User: How does this nanobody sit on its target, a DUF7660 family protein from Tautonia?

Target: MNLPESAQSRADLVEHIRSLLDDLDANEAEWENSALGDFLEALAAWLTDCGKASPRNDEGVIDPDRPSWQLFASALSAARVYE

Starting nanobody: QVQLVESGGRLVQTGGSLRLSCAASGDTLLTEVMGWFRQAPGKEREFVAAIGWYGGSTYYADSVAGRFTISRDNAKNTVALQMNSLKPEDTAIYYCAAQSILPPGALRDYWGQGTQVTVSS

Here is the predicted structure of the unmutated complex.
Amino acid sequence: MNLPESAQSRADLVEHIRSLLDDLDANEAEWENSALGDFLEALAAWLTDCGKASPRNDEGVIDPDRPSWQLFASALSAARVYE
Amino acid sequence: QVQLVESGGRLVQTGGSLRLSCAASGDTLLTEVMGWFRQAPGKEREFVAAIGWYGGSTYYADSVAGRFTISRDNAKNTVALQMNSLKPEDTAIYYCAAQSILPPGALRDYWGQGTQVTVSS
């Protein structure tokens, strides 16, 4: 089963980023990585670990070597809590 | 893990309206997309509607476009499907679905138990 990608354009990515800012303002306690240095480290780590992934047969795949608006959006979302 | 619980399915007459709700709990911060699928008796499960976690981006199957509206409430971790101008062919079990980006490199699907919608003539 495949749901459509949530970010399919530059405009979608911008909206995603602005929603992350709103989330930070409202729910900062839920963010593990709210300091810039921690956030950037998590972003790099998540992207690195995507390259090591072995997804199960019934899962979709995020390919970190195929740039897309969705990859960018997903990495930013993950960086809030990854590590 | 993400848990999804649907509500709101019931019997309605043709032309009526119904609102389904889906409550998400668990590791919802890494859920990128939520949506609805449906399965009518003797048919394969089909896509109905989806919405990005951050709103704004909504997607609809052609068969429901203009009649159904998907929405979300981030504060409540809920997604709703407003169904208007219902037809007998909309009769189905409606499933809430979510797609998570954990673990890294995978898109993992989560499903609710389903809620029955029956549209009588």
């Amino acid at each position: 089963m495949n749901l459509p990608e949530s970010a399919q354009s530059r405009a979608d990515l911008v909206e995603h980023i602005r929603s992350l800012l709103d989330d930070l303002d409202a729910n900062e306690a839920e963010w593990e990585n709210s300091a810039l240095g921690d956030f950037l480290e998590a972003l790099a780590a998540w992207l690195t670990d995507c390259g090591k992934a072995s997804p199960r047969n019934d899962e979709g795949v995020i390919d970190p070597d195929r740039p897309s608006w969705q990859l960018f959006a997903s990495a930013l979302s993950a960086a809030r809590v990854y590590e | 893990q993400v848990q999804l619980v649907e509500s709101g399915g019931r019997l309605v007459q043709t032309g009526g309206s119904l609102r389904l709700s889906c409550a998400a709990s668990g590791d919802t911060l890494l859920t990128e997309v939520m949506g609805w699928f449906r399965q009518a008796p003797g048919k394969e499960r089909e896509f109905v509607a989806a919405i990005g976690w951050y709103g704004g981006s909504t997607y609809y199957a052609d068969s429901v476009a203009g009649r159904f509206t998907i929405s979300r409430d981030n504060a409540k971790n809920t997604v709703a499907l407003q169904m208007n101008s219902l037809k007998p062919e909309d009769t189905a079990i409606y499933y809430c679905a979510a797609q998570s980006i954990l673990p890294p490199g995978a898109l993992r699907d989560y499903w609710g138990q389903g809620t029955q919608v029956t549209v009588s003539s």

Reply: CDR1 lies against target residues Ser77 to Val81, and CDR2's Tyr54 rests on the target helix bearing His16, Ser19 and Leu20. CDR3 spans target Trp46 and the loop around Ile62, while framework Phe37 and Phe47 cover the target's N-terminus. All structures and binding effects here are computed, and confirming them would take experiments. This design is the first reference.

User: What does L30V+Y59M+A106M do to the nanobody?

Reply: The prediction is essentially unchanged, so the reference stays. In CDR2, Met59 still touches target Pro4 but lacks tyrosine's hydrogen bonds. CDR1's shorter Val30 loses target Ala78, while CDR3's Met106 lies along target Ala53 to Pro55, possibly compensating.

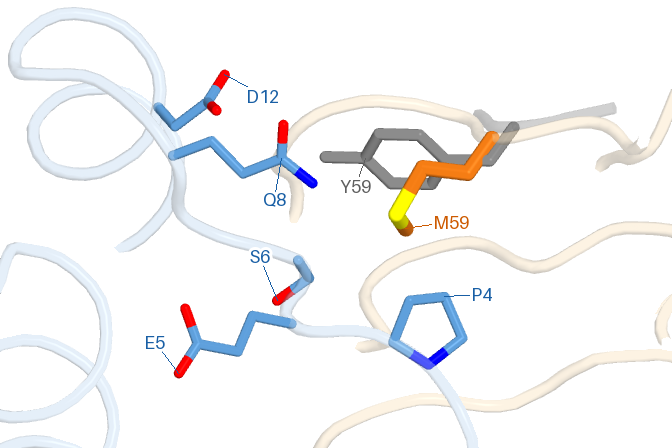
Y59M is shown near target Pro4 and Gln8, with the old side chain gray, the new orange and target residues blue. Dashes in these pictures mark polar contacts in a single prediction; only those that persist from model to model count as bonds in the text.

User: And Y54S+P104K+A106W+R108L?

Reply: This mutant is disfavored by the calculation. Ser54 gives up the ring's packing on the target helix, although binder Trp53 moves in. In CDR3, Lys104 loses target Trp46 and Tyr82, and Leu108 cannot form the salt bridge to target Glu59. Trp106's broader loop contacts apparently fall short of compensating.

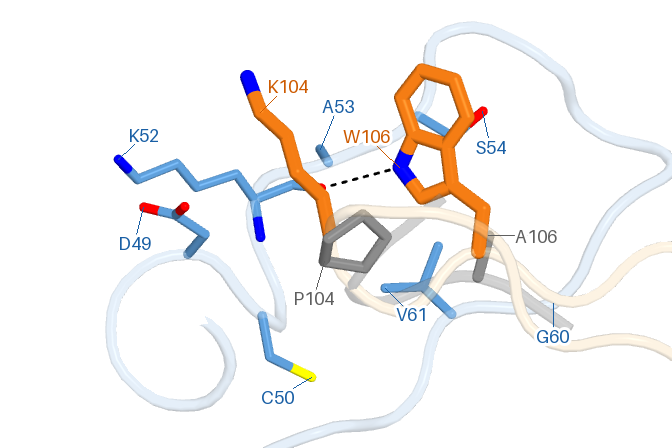
P104K and A106W appear beside target Asp49, Lys52 and Ala53.

User: What about L30M+Y54F+G55P+D109T?

Reply: It comes out about level and is not kept. Met30 covers target Ala78 and Val81 as leucine does, and Phe54 slides toward target Asp12 and Glu15. Neither Pro55 nor CDR3's Thr109 holds a lasting contact.

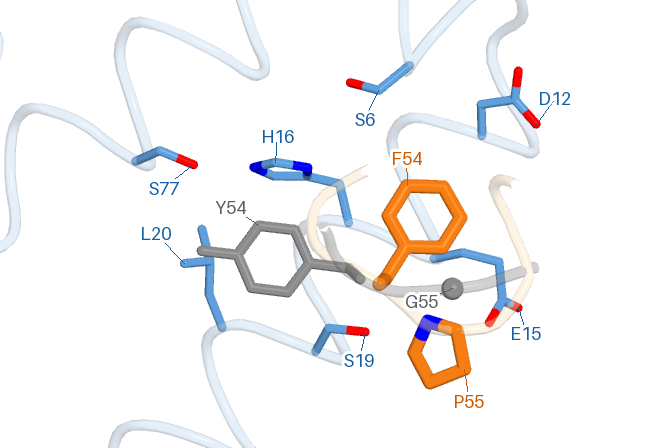
Y54F and G55P are drawn with target Glu15, His16 and Ser19.

User: How does V33T+Y54F+Q99R+I101L fare?

Reply: It is a predicted gain and becomes the reference. CDR1's Thr33 adds a hydroxyl and a hydrogen bond to target Ser6, and CDR3's Arg99 bonds to the target's Leu3 backbone. Phe54 trades hydrogen bonds for wider packing that includes target Asp23 and Ser77. Leu101 fits against target Ser74, Ser77 and Ala78, its backbone bonding to Trp46. No single mutation can take the credit.

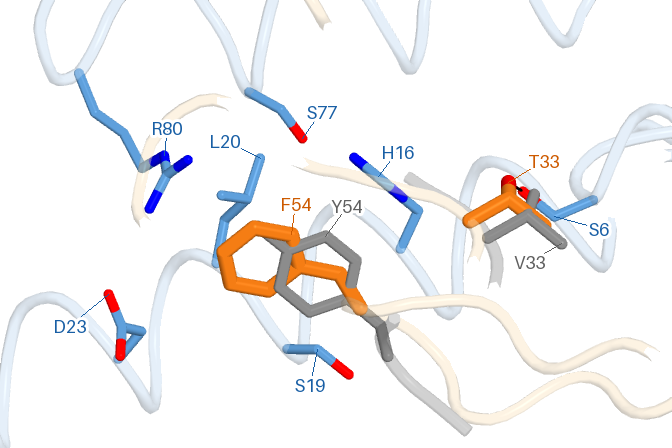
Y54F and V33T appear with target Ser6, His16 and Leu20.

User: What happens with F54L+P104K+R108Y?

Reply: A large predicted loss results. Leu54 retains only target Ser19 from the ring's broad footprint, Lys104 merely grazes the target patch around Cys50 and Tyr82, and Tyr108 forfeits the salt bridge. Thinner packing at two sites is a likely cause.

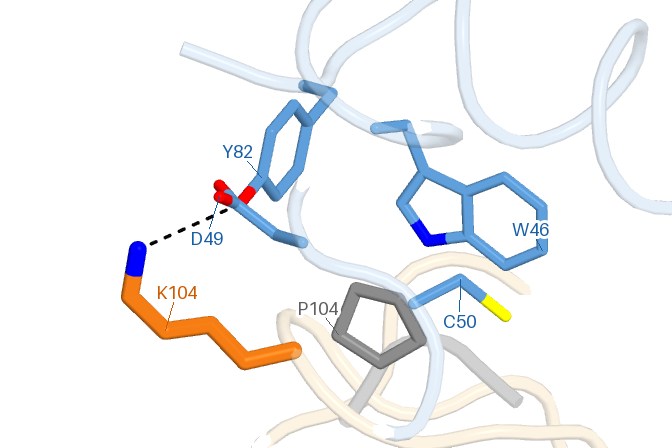
P104K is shown against target Trp46, Asp49, Cys50 and Tyr82.

User: And E32D+S57F+D109A?

Reply: The calculation sees little difference, and the reference stands. CDR1's shorter Asp32 loses hydrogen bonds to target Gln70 and Ser74, and Ala109 releases target Leu3. CDR2's Phe57 settles on target Ser6, perhaps offsetting this.

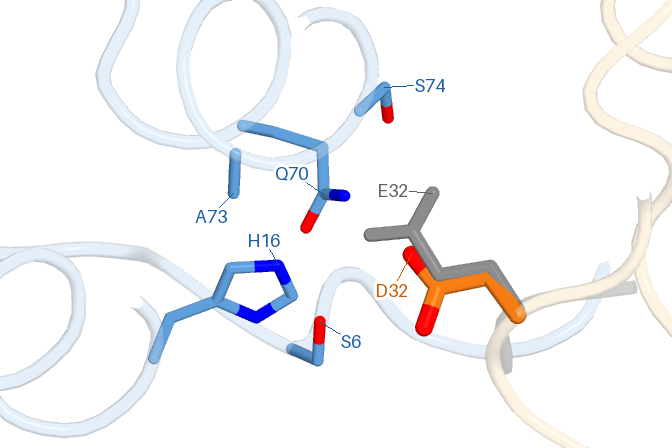
E32D is drawn near target Gln70 and Ser74.

User: What of R99E+L101V+G105D+L107Q?

Reply: These CDR3 mutations are strongly disfavored together. Glu99 reverses the charge and loses the bond to target Leu3, while the smaller Val101 leaves target Ser74 and Ser77. Asp105 and Gln107 lose backbone pairing with target Ile62 and Gly60, suggesting that CDR3 loosens.

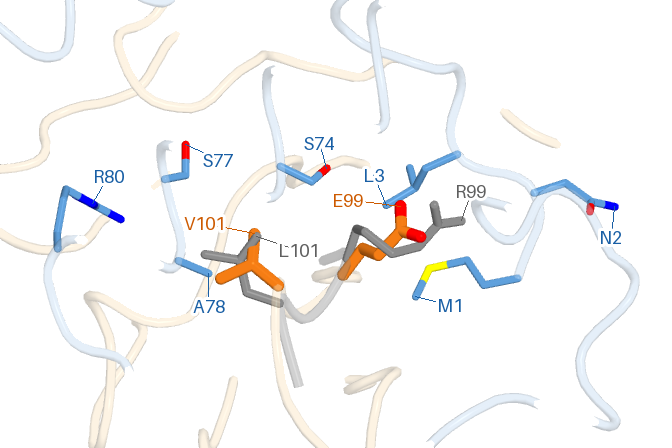
L101V and R99E appear with target Leu3, Ser74 and Ala78.

User: How about T58I+P104G+R108K?

Reply: It is predicted to be neutral and is not carried forward. CDR2's position 58 stays out of contact. Gly104 lacks proline's packing but bonds to the target backbone at Gly51 and Ala53, and Lys108 moves the salt bridge from target Glu59 to Asp58. Proline itself thus seems dispensable.

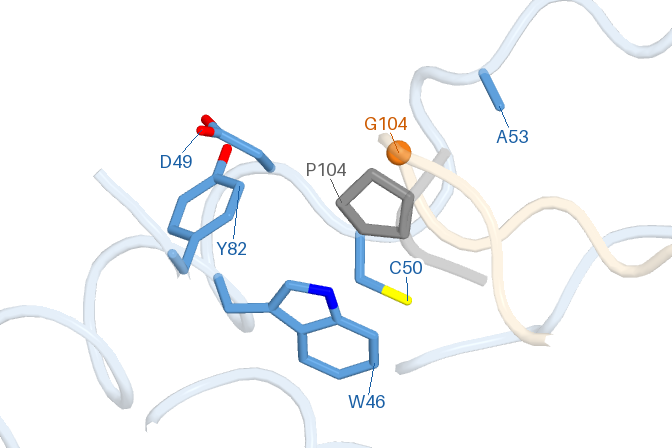
P104G is shown beside target Trp46, Cys50 and Ala53.

User: What does L30K+G105A+L107P+D109E give?

Reply: It gives a large predicted loss. Lys30 remains peripheral and Glu109 keeps target Leu3, so suspicion falls on the other two. Ala105 loses the backbone bond to target Ile62, and Pro107, which has no amide hydrogen to donate, loses the one to target Gly60.

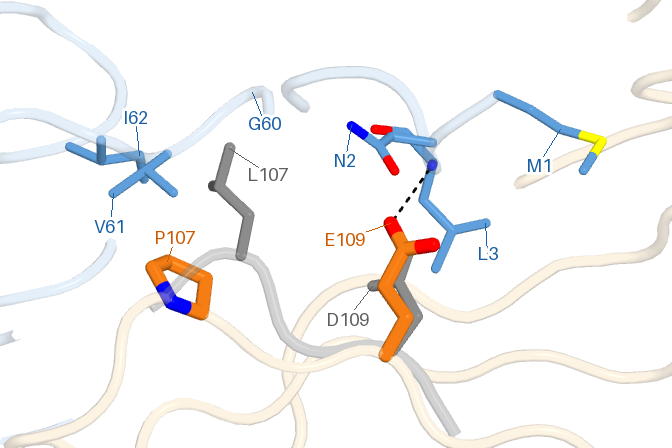
L107P and D109E are drawn with target Leu3, Gly60 and Ile62.

User: And G55W+P104I+G105M+R108T?

Reply: The calculation strongly disfavors it. CDR2's Trp55 gains packing on target Glu15, His16 and Ser19, but the nanobody shifts, and Ile104, Met105 and Thr108 largely disengage, surrendering backbone bonds and the salt bridge. Bulk at 104 and 105 may distort CDR3.

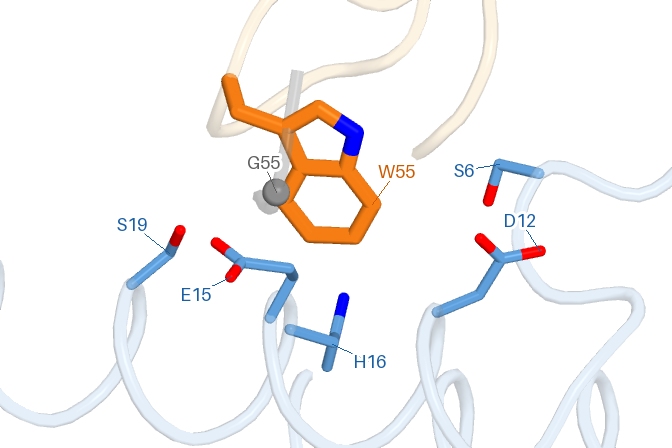
G55W appears next to target Glu15, His16 and Ser19.

User: What about L30M+S57F+L102K?

Reply: This is a large predicted gain, making it the reference. Met30 reaches target Ala78, Val81 and Tyr82, where leucine only brushes Val81, and Phe57 lays its ring on target Pro4 and Ser6. CDR3's Lys102 leaves target Tyr82, but the pose shifts and binder Pro103 meets target Trp46, Asp49 and Tyr82. L30M and S57F each occur in earlier neutral mutants, so the benefit may depend on the combination.

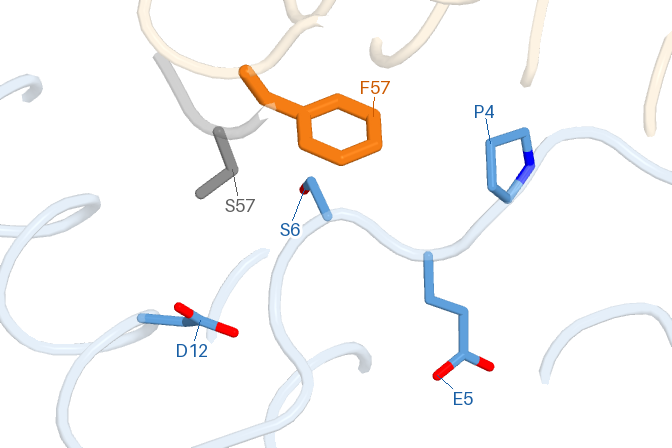
S57F is shown with target Pro4 and Ser6.

User: How does M30L+T33V+R99Q compare?

Reply: Restoring these starting residues is heavily disfavored. Leu30 loses target Tyr82 and Gln99 loses the bond to target Leu3, which Val33 still touches. Binder Glu32 also exchanges its bonds to target Gln70 and Ser74 for one to Ser77, hinting that Arg99 helps position it.

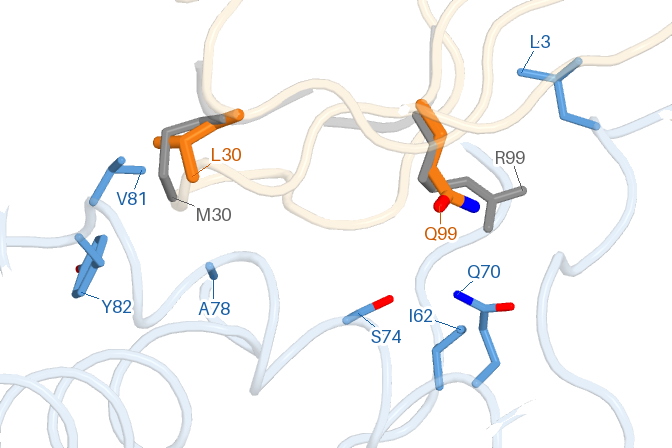
M30L and R99Q appear with target Leu3, Val81 and Tyr82.

User: And A97V+R99E+L101F+D109N?

Reply: The predicted loss is large. In CDR3, Val97 keeps touching target Leu3, but neither Glu99 nor Asn109 bonds to its backbone. The bulkier Phe101 loses target Ser74, and binder Glu32 again loses its hydrogen bonds.

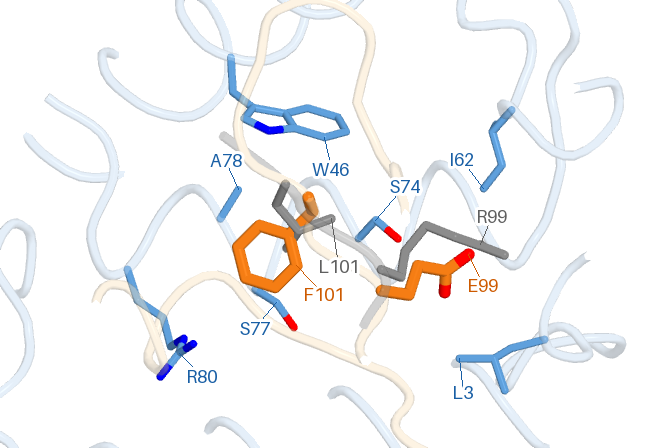
L101F and R99E are drawn near target Leu3, Trp46 and Ser74.

User: What happens with E32D+T33D+F57I+Y59V?

Reply: That is a predicted loss. Asp32 holds target Ser74 but not Gln70, and Asp33 swaps packing on target Leu3 for a bond to Ser6. Ile57 and Val59 both lose target Pro4, plausibly because aromatic rings cradle proline better than short branched chains.

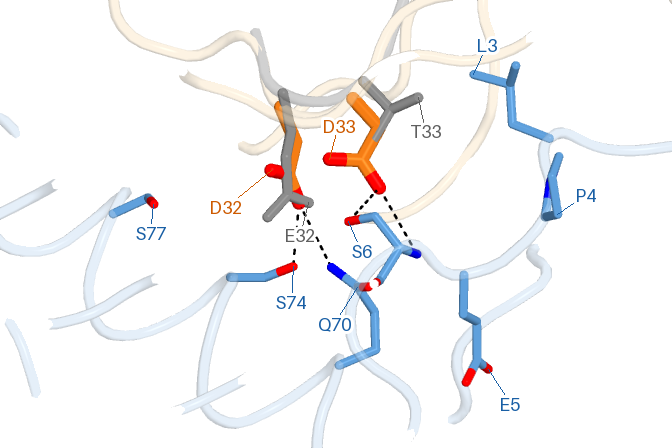
E32D and T33D are shown with target Ser6, Gln70 and Ser74.

User: How about G35N+A50V+F57Y?

Reply: It is strongly disfavored despite new contacts: CDR1's Asn35 touches target Leu3, and Tyr57 bonds to target His16. CDR2's Val50 and Tyr57 both leave target Pro4, however, and binder Met30 loses target Tyr82. The added bulk may unsettle the fit.

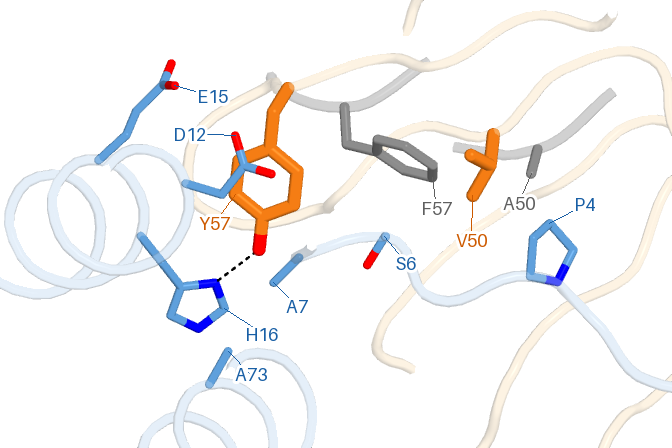
F57Y and A50V appear beside target Pro4, Ser6 and His16.

User: What of G35I+F57P+G105S?

Reply: The calculation gives a large loss. It yields no reliable pose, so contacts cannot explain why. Replacing two glycines and introducing a proline could strain the nanobody's backbone.

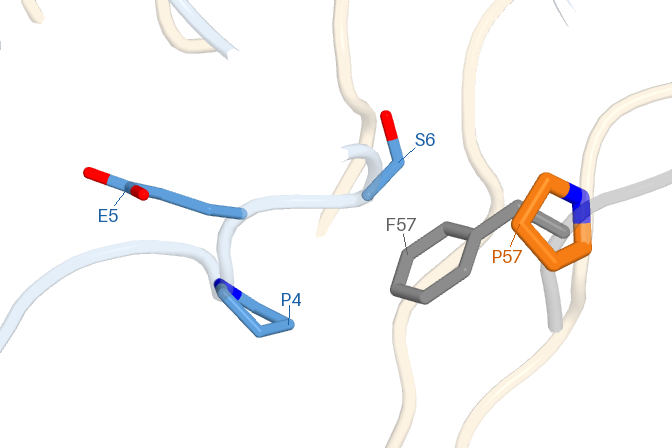
F57P is overlaid on the reference's pose near target Pro4, Glu5 and Ser6.

User: And G35Y+R99F+D109Y?

Reply: This mutant is heavily disfavored. Tyr35 finds no stable partner, while Phe99 touches target Ile62 and Tyr109 target Leu3. Both hydrogen bonds to that leucine's backbone disappear, and aromatic packing seems a poor substitute.

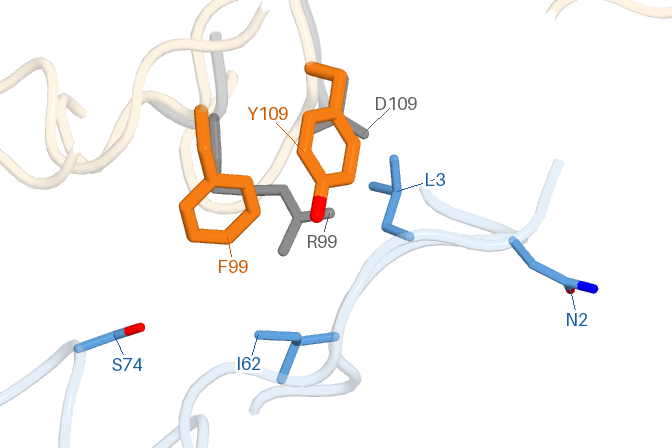
R99F and D109Y are drawn with target Leu3 and Ile62.

User: Which design is best overall?

Reply: The one carrying V33T+Y54F+Q99R+I101L and L30M+S57F+L102K, a large predicted gain over the start with a confidently modelled interface.

Final nanobody: QVQLVESGGRLVQTGGSLRLSCAASGDTLMTETMGWFRQAPGKEREFVAAIGWFGGFTYYADSVAGRFTISRDNAKNTVALQMNSLKPEDTAIYYCAARSLKPPGALRDYWGQGTQVTVSS

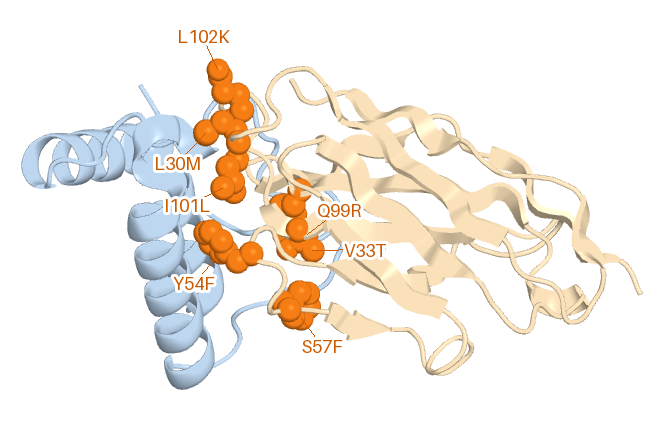
The final complex shows the target pale blue, the binder pale orange and side chains changed from the start as orange spheres.

User: What does this target want from a binder?

Reply: Since mutations come in groups, individual preferences are inferred. The predictions favor enclosing target Leu3 and Pro4 with the binder's aromatic Phe37, Phe47, Phe57 and Tyr59, with Arg99 bonding to the backbone there. Along the target's helices, they favor nonpolar packing from binder Met30, Phe54, Leu101 and Pro103, supported by Glu32's hydrogen bonds. Beside the target's loop, they favor binder Gly105 for backbone pairing and a positive charge at 108.

They argue against enlarging binder Gly35 or Gly105, replacing Arg99 or Leu107, removing the ring at 54, or putting lysine or isoleucine at 104, since every mutant with such a change shows a predicted loss.